# Mutations in a minibinder against an HTH hxlR-type domain-containing protein

The target is an HTH hxlR-type domain-containing protein.

Target sequence: MEIHYKDKVYFSGKDLALSAIGGRWKIAVIWCLLHDSPLRLSEIQKKLPQANQRMLIRQLRELEEDKIVTRYVYPVVPPKVEYELSEIGLQLEPVVTSICDWGDEFSVFVEKEANKAPGE

Starting binder sequence: GKREFARRVAEYTAQMDEIIREHERAMAALSDNDTLEEARKLHRKIMMLLLRLIRGEHMPDAKRKAAERELERLIREYRAAVQ

Structure prediction before any mutation:
């Protein structure tokens, strides 16, 4: 079965999902918005200090193009712009939570491996 | 069982549809920035709880009932804020 979306072809739901939310910074942005939205770009940047602003803008734009994130412009001068998750984006809560939970378990494994003497 | 969960999902889905329509009306009607921000925060919390309940076939009864009480509280707060 072929899935046609935005001039690309995907062969499974997992391929589509990875295209839409795959990557360190997209998952991190979604996590921020699940817990603290609505947020301005500067507030997202504060939560993700290792990500530069240009990269965050690109992630937010791609998530908005996939309709996972909604950009809201307040009717004021100067414009106040905030981001939140769309309805389909909010459905990612169990997915992102599971990634974080497994990451916590994996960190325990990584620490045990780092504490092994060489040649054990 | 499955029939009771399906009945609850139908109820949660109907409630979610109602809240979405209320929120659309509120966002179209409100101009006060502080009220808009509060409404959007409450709306997110309400939607997340409803989605958790819809997916919660195996949620322990105590957690489910606590989530339903919190949902009722948030909906009251939301409606007070946007009126």
């Amino acid at each position: 079965m072929e899935i046609h979306y935005k001039d690309k072809v995907y062969f499974s739901g997992k391929d589509l999902a990875l295209s839409a939310i795959g990557g360190r910074w997209k998952i991190a942005v979604i996590w921020c918005l699940l817990h603290d939205s609505p947020l301005r770009l500067s507030e997202i940047q504060k939560k993700l200090p290792q990500a530069n602003q240009r990269m965050l803008i690109r992630q937010l734009r791609e998530l908005e193009e996939d309709k996972i994130v909604t950009r809201y412009v307040y009717p004021v001068v100067p414009p106040k712009v905030e981001y939140e998750l769309s309805e389909i984006g909010l459905q990612l809560e169990p997915v992102v939570t599971s990634i974080c939970d497994w990451g916590d378990e994996f960190s325990v494994f990584v620490e045990k491996e780092a504490n092994k003497a060489p040649g054990e | 069982g499955k029939r009771e969960f399906a009945r609850r999902v139908a109820e949660y889905t109907a409630q979610m549809d109602e809240i979405i329509r209320e929120h659309e009306r509120a966002m179209a009607a409100l101009s006060d920035n502080d009220t808009l921000e509060e409404a959007r925060k409450l709306h997110r919390k309400i939607m997340m709880l409803l989605l958790r309940l819809i997916r919660g076939e195996h949620m322990p009864d105590a957690k489910r009932k606590a989530a339903e009480r919190e949902l009722e509280r948030l909906i009251r707060e939301y409606r007070a804020a946007v009126q």

Every structure here, and every gain, loss or tie in binding, is computed rather than measured.

## The middle and far end of helix 2

The first candidate is K41->Y, in helix 2 of the binder. After this mutation, the binder is predicted to bind more loosely than its parent, the starting sequence. K41 only grazes the target loop residues S37 and P38, and the tyrosine variant cannot be placed reliably on the target. A rigid ring may be harder to accommodate beside this loop than a flexible lysine, but such a light contact does not really explain the loss. K41 stays.

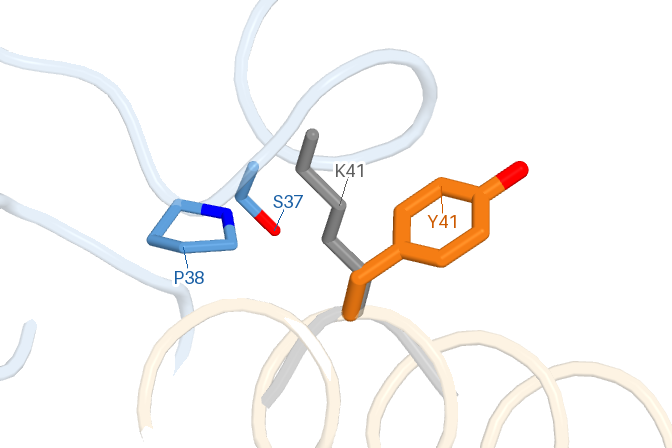
Binder mutation K41->Y is overlaid on the parent's pose beside target S37 and P38, with the old side chain gray, the new one orange and target residues blue. The close-ups each come from a single predicted structure, whose polar contacts are dashed; the description keeps to bonds found in a majority of the models.

For R55->A, near the far end of the same helix, the computed outcome is a looser binder than the parent. R55 donates a hydrogen bond to the backbone of target Q91 and rests against target Q91 and P94. With alanine, the binding arrangement becomes uncertain. A methyl group has neither the reach nor the hydrogen bond donors of arginine, which plausibly accounts for the drop, and the mutation is not kept.

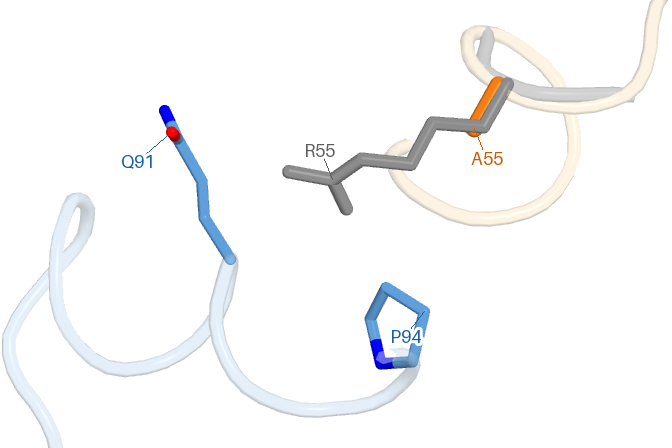
Binder mutation R55->A is superimposed on the parent's pose, with target Q91 and P94.

## Facing target E87 and E93

The I20->R candidate, mutated in binder helix 1, has a predicted affinity much higher than that of the parent. Isoleucine makes only glancing contact with target E87, whereas arginine lies against that glutamate and forms a salt bridge with it. Binder M47 also changes partners, from target L90 to E87. The likely reason for the gain is that an acidic side chain now meets a long, positively charged partner where it had only a hydrocarbon. This candidate becomes the parent.

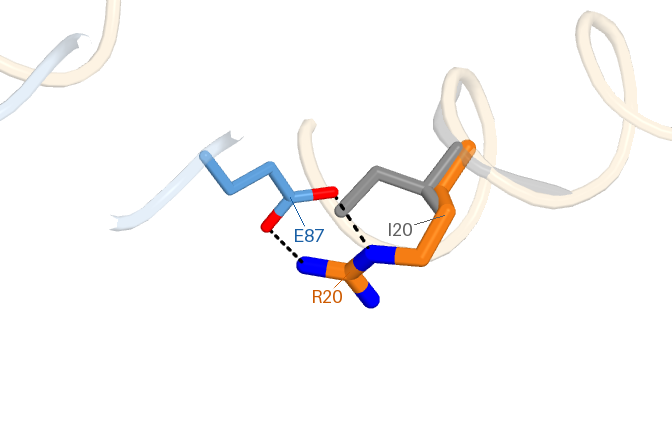
Binder mutation I20->R is shown with target E87.

After R52->Y in helix 2, the binder is expected to hold the target less tightly. R52 forms a salt bridge with target E93, while the tyrosine finds no lasting partner on the target. Tyrosine is large and can form hydrogen bonds, but it is neutral, so the result suggests that charge matters more than bulk here. The parent keeps R52.

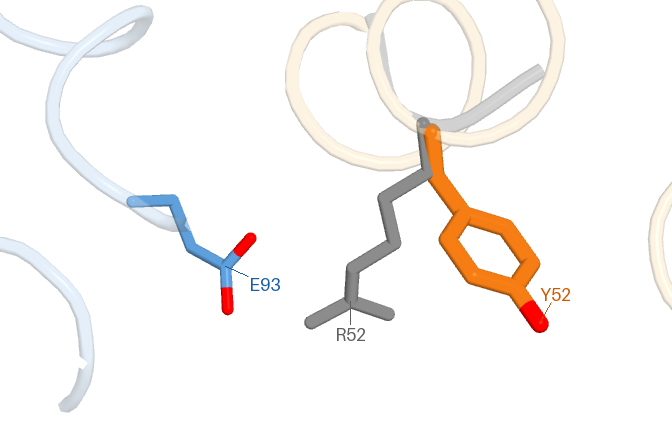
Binder mutation R52->Y is shown with target E93.

## The target loop around S37 and P38

K41->R comes out on par with the parent in predicted binding. In the current parent, binder K41 sits against target P38, and the arginine just brushes target S37 and P38. Both side chains are flexible and positive, and neither makes a salt bridge to the target. Together with the tyrosine result, this suggests a position that tolerates a conservative swap but has no use for arginine's extra donors. Lysine is retained.

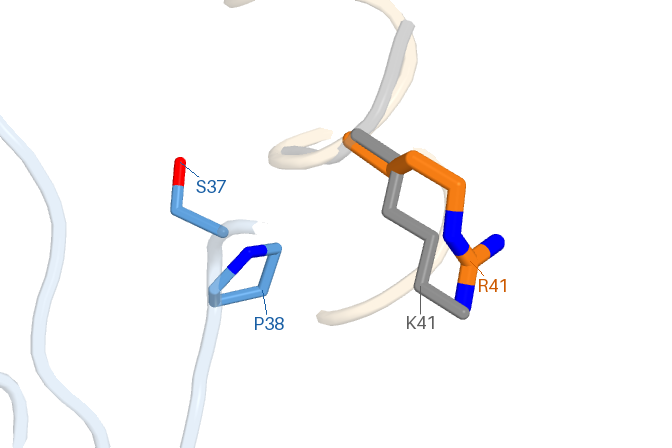
Binder mutation K41->R appears beside target S37 and P38.

The modelled affinity of the R44->L candidate is far lower than the parent's. Binder R44 hydrogen bonds to the backbone of target L34 and S37 and to the S37 side chain, and it also presses against target D36 and S37. No dependable binding geometry emerges for the leucine variant. Where a helix gives way to a loop, as the target does here, backbone carbonyls are often free to accept hydrogen bonds. Arginine can serve several at once and a leucine side chain cannot serve any, which probably explains the size of the loss. R44 stays.

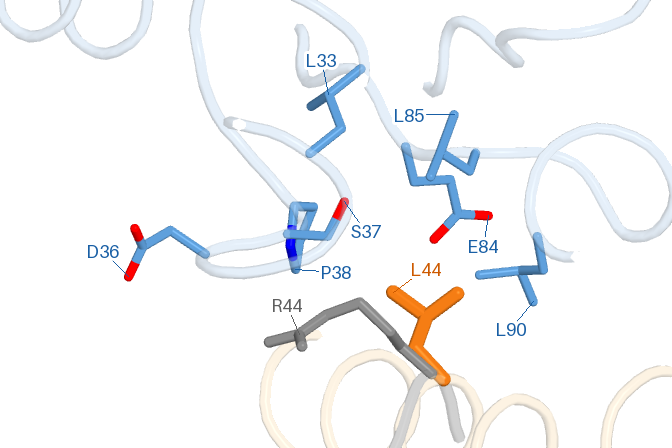
Binder mutation R44->L is shown among target residues including D36, S37, P38, E84 and L90.

## Along the target helix from E87 to P94

After L51->Y, the binder is predicted to bind about as before. Binder L51, in helix 2, lies against target L90 and Q91. Tyrosine preserves that packing and adds a hydrogen bond to target E87. An extra hydrogen bond need not pay off, perhaps because both partners must give up contacts with water to form it. The mutation is not carried forward.

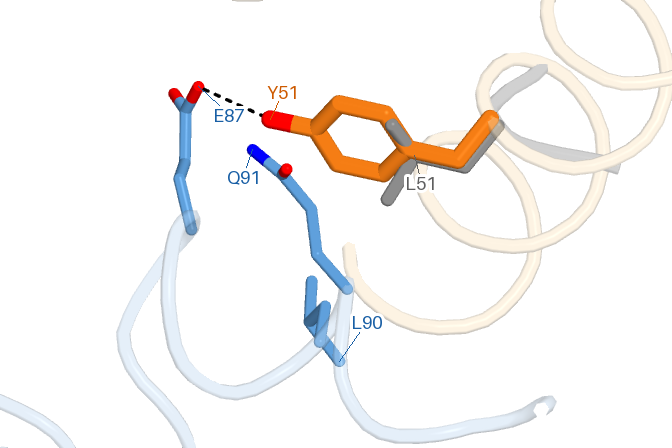
Binder mutation L51->Y is shown with target E87, L90 and Q91.

With R20->A, the prediction is a much looser binder than the parent. Alanine cannot reproduce either the salt bridge or the packing between binder R20 and target E87, and the variant's position on the target is unresolved. Both isoleucine and alanine fall well behind arginine here, so the earlier gain probably comes from what arginine supplies, rather than simply from removing a branched side chain. R20 is kept.

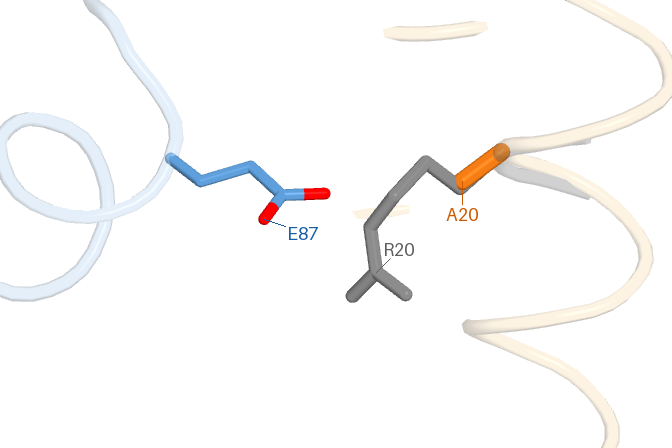
Binder mutation R20->A is shown with target E87.

The R55->P candidate's computed affinity is far below that of the parent. In this parent, binder R55 forms a salt bridge with target E93 and leans on target P94, a somewhat different arrangement from the starting one. The proline variant gives no trustworthy model of the complex. Besides removing the charge, proline lacks the backbone NH needed for helical hydrogen bonding, so it may also distort the end of helix 2. The parent is unchanged.

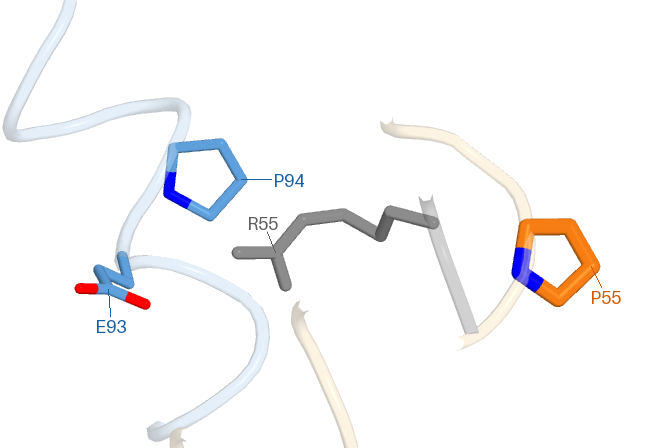
Binder mutation R55->P is overlaid on the parent's pose, with target E93 and P94.

## Around target Y72, Y74 and V76

After L36->Y, early in helix 2, the binder is expected to bind much more weakly. Binder L36 packs against target Y74, and the tyrosine touches target Y72 as well as Y74. The contacts alone do not explain the loss. One possibility is that the larger, more polar ring fits awkwardly against these aromatics, even though it reaches more of them. L36 stays.

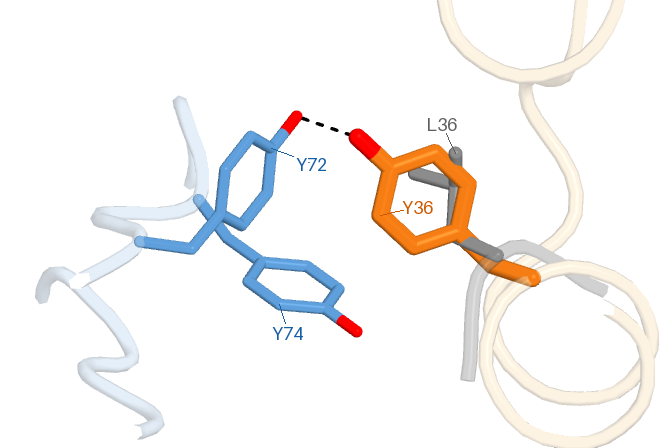
Binder mutation L36->Y appears with target Y72 and Y74.

For N33->P, the predicted outcome is a tighter binder than the parent. Binder N33 contacts target Y74. Proline keeps that contact and extends it to target V76, while binder L36 gains contact with target P75. The nonpolar ring seems to suit this hydrophobic loop better than an amide does. Position 33 is also near the beginning of helix 2, where backbone NH groups have no helical partners and proline is usually well tolerated, unlike at position 55. This candidate becomes the parent, carrying R20 and P33.

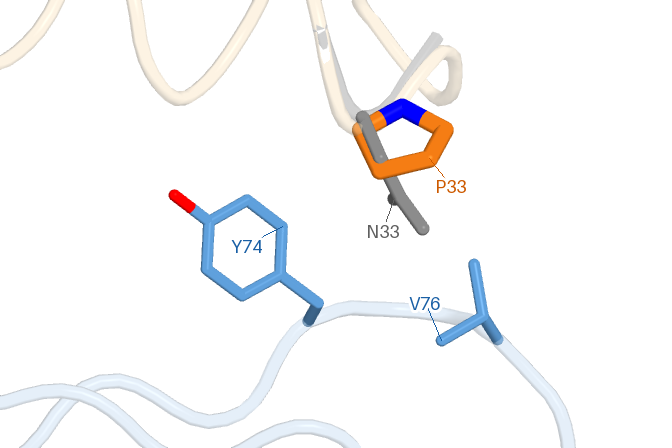
Binder mutation N33->P is shown with target Y74 and V76.

## The patch at target L90 and Q91

The L51->F candidate has a modelled affinity close to that of the parent. Phenylalanine rests on target L90 and Q91 just as binder L51 does. Since tyrosine is also neutral in effect here, this patch appears to accept either leucine or an aromatic ring without rewarding the added size. Leucine remains.

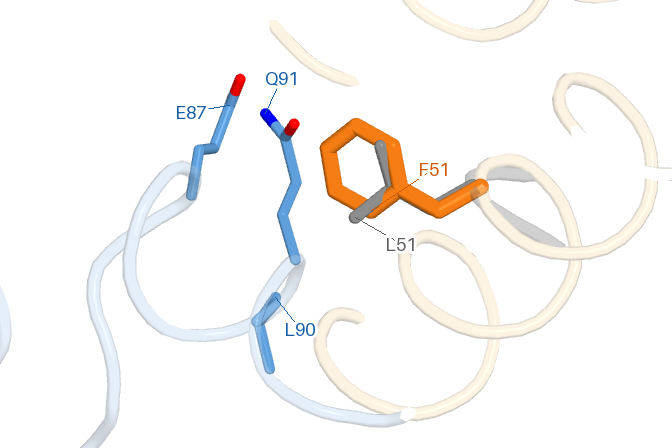
Binder mutation L51->F is shown with target E87, L90 and Q91.

## The target strand carrying E82 and E84

After R40->F in helix 2, the binder is predicted to bind far more loosely. Binder R40 forms salt bridges with target E82 and E84, hydrogen bonds to target Y74, and lies against target P38 and Y72. Phenylalanine still contacts P38, Y72, Y74 and E84, but makes none of the polar interactions. Nearby, binder E37 picks up contact with target P38, while binder R44 loses its packing against target D36 and S37. Despite the surrounding rings, this site seems to need a positive charge between its glutamates, so filling the space is not enough. R40 stays.

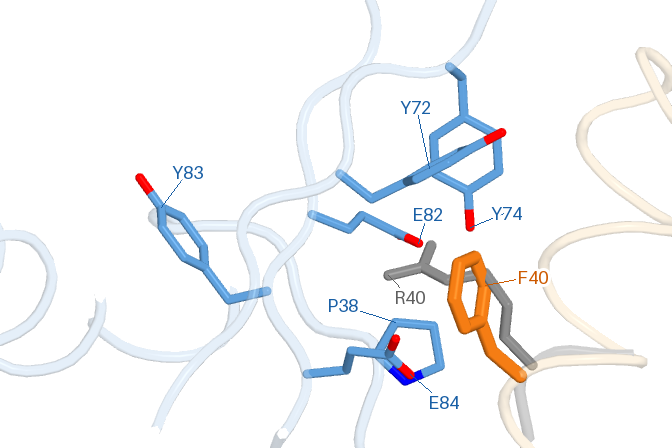
Binder mutation R40->F is shown among target P38, Y72, Y74, E82, Y83 and E84.

E37->R, one helical turn earlier, comes out tighter than the parent in the predictions. Binder E37 has a salt bridge with target K80, but it also sits close to the like charge of target E82. Arginine gives up the K80 pairing and forms salt bridges with target E43 and E82. It also hydrogen bonds to the backbone of target P38 and packs against P38 and E82. The charge reversal probably helps by turning a repulsion into an attraction, a reminder that a residue with a salt bridge can still be poorly matched to its wider surroundings. R37 joins R20 and P33 in the new parent.

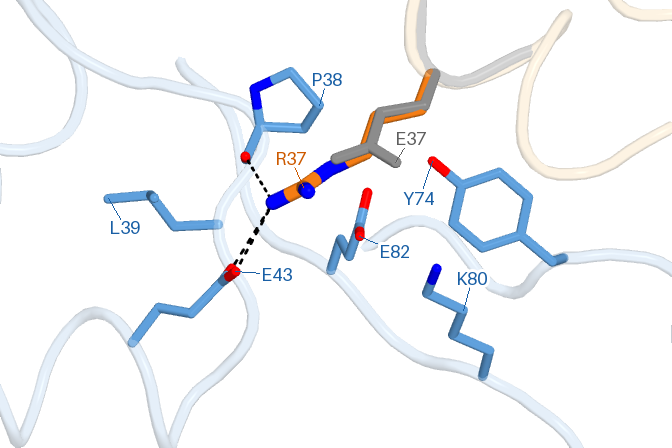
Binder mutation E37->R is shown with target P38, L39, E43, Y74, K80 and E82.

## Helix 3 and the end of helix 2

The R73->A candidate's affinity is computed to be about the same as the parent's. Binder position 73 lies in helix 3, and neither arginine nor alanine makes a persistent contact with the target. A contact appears elsewhere, between binder M27 and target Y72, without an evident benefit. The tie fits a position outside the interface, and the mutation is not kept.

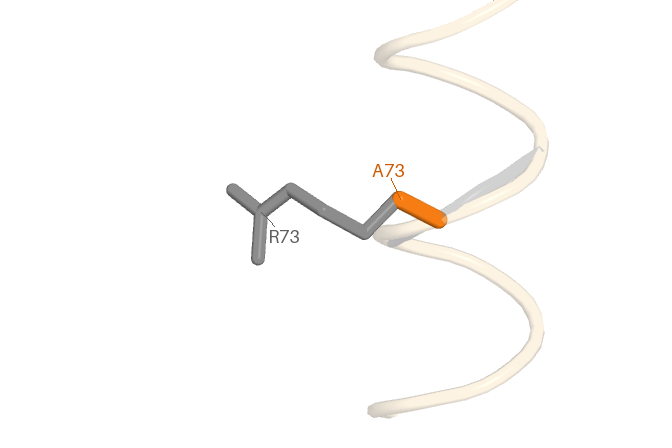
Binder mutation R73->A is shown with no target residue near enough to draw.

After R55->L, the binder is expected to bind more loosely than the parent. The salt bridge from binder R55 to target E93 and the contact with target P94 both disappear, and leucine does not settle against anything else on the target. Leucine and alanine both favor helices, yet both lose ground here, which points to arginine's reach and polar tip as the useful features. R55 is retained.

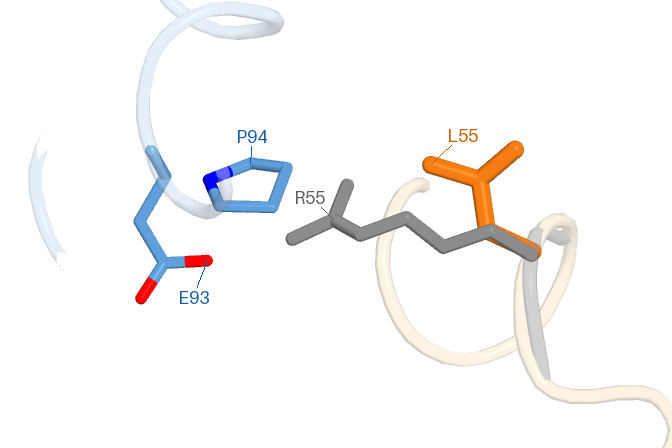
Binder mutation R55->L is shown with target E93 and P94.

## The interface as a whole

The best design in the series is I20->R/N33->P/E37->R. It is predicted to bind far better than the starting binder, and its interface is modelled with confidence.

Final binder sequence: GKREFARRVAEYTAQMDEIRREHERAMAALSDPDTLREARKLHRKIMMLLLRLIRGEHMPDAKRKAAERELERLIREYRAAVQ

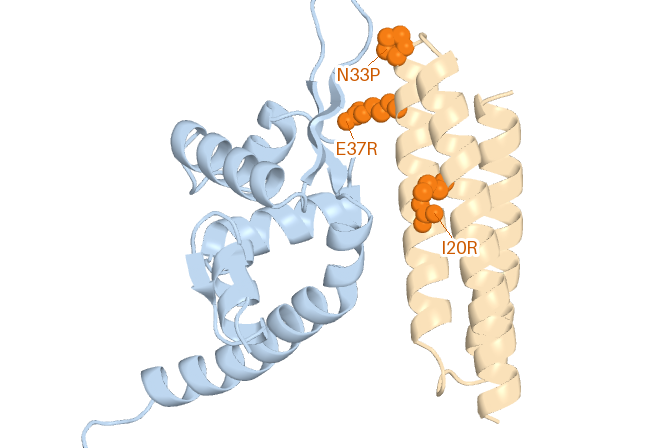
The whole final complex is shown with the target pale blue, the binder pale orange and the side chains changed by I20->R/N33->P/E37->R as orange spheres.

The predictions favor a binder that presents long, positive side chains to this target's acidic residues, mostly from helix 2. Binder R37 pairs with target E43 and E82, binder R40 with target E82 and E84, and binder R52 and R55 with target E93. From helix 1, R20 reaches target E87. Binder R44 plays a different role, donating hydrogen bonds to the target backbone at L34 and S37.

At the nonpolar patches, the predictions favor side chains of modest size. Proline at binder position 33 and leucine at 36 cover the target loop from Y74 to V76. Binder M48 and L51 lie against the target helix around L90, although M48 is never varied. Position 51 accepts leucine, phenylalanine or tyrosine, and position 41 accepts lysine or arginine.

The predictions argue against replacing the interface arginines with neutral residues, especially at binder positions 20, 40 and 44. They also disfavor an acid at 37 next to target E82, tyrosine at 36 or 41, and proline at 55, late in helix 2.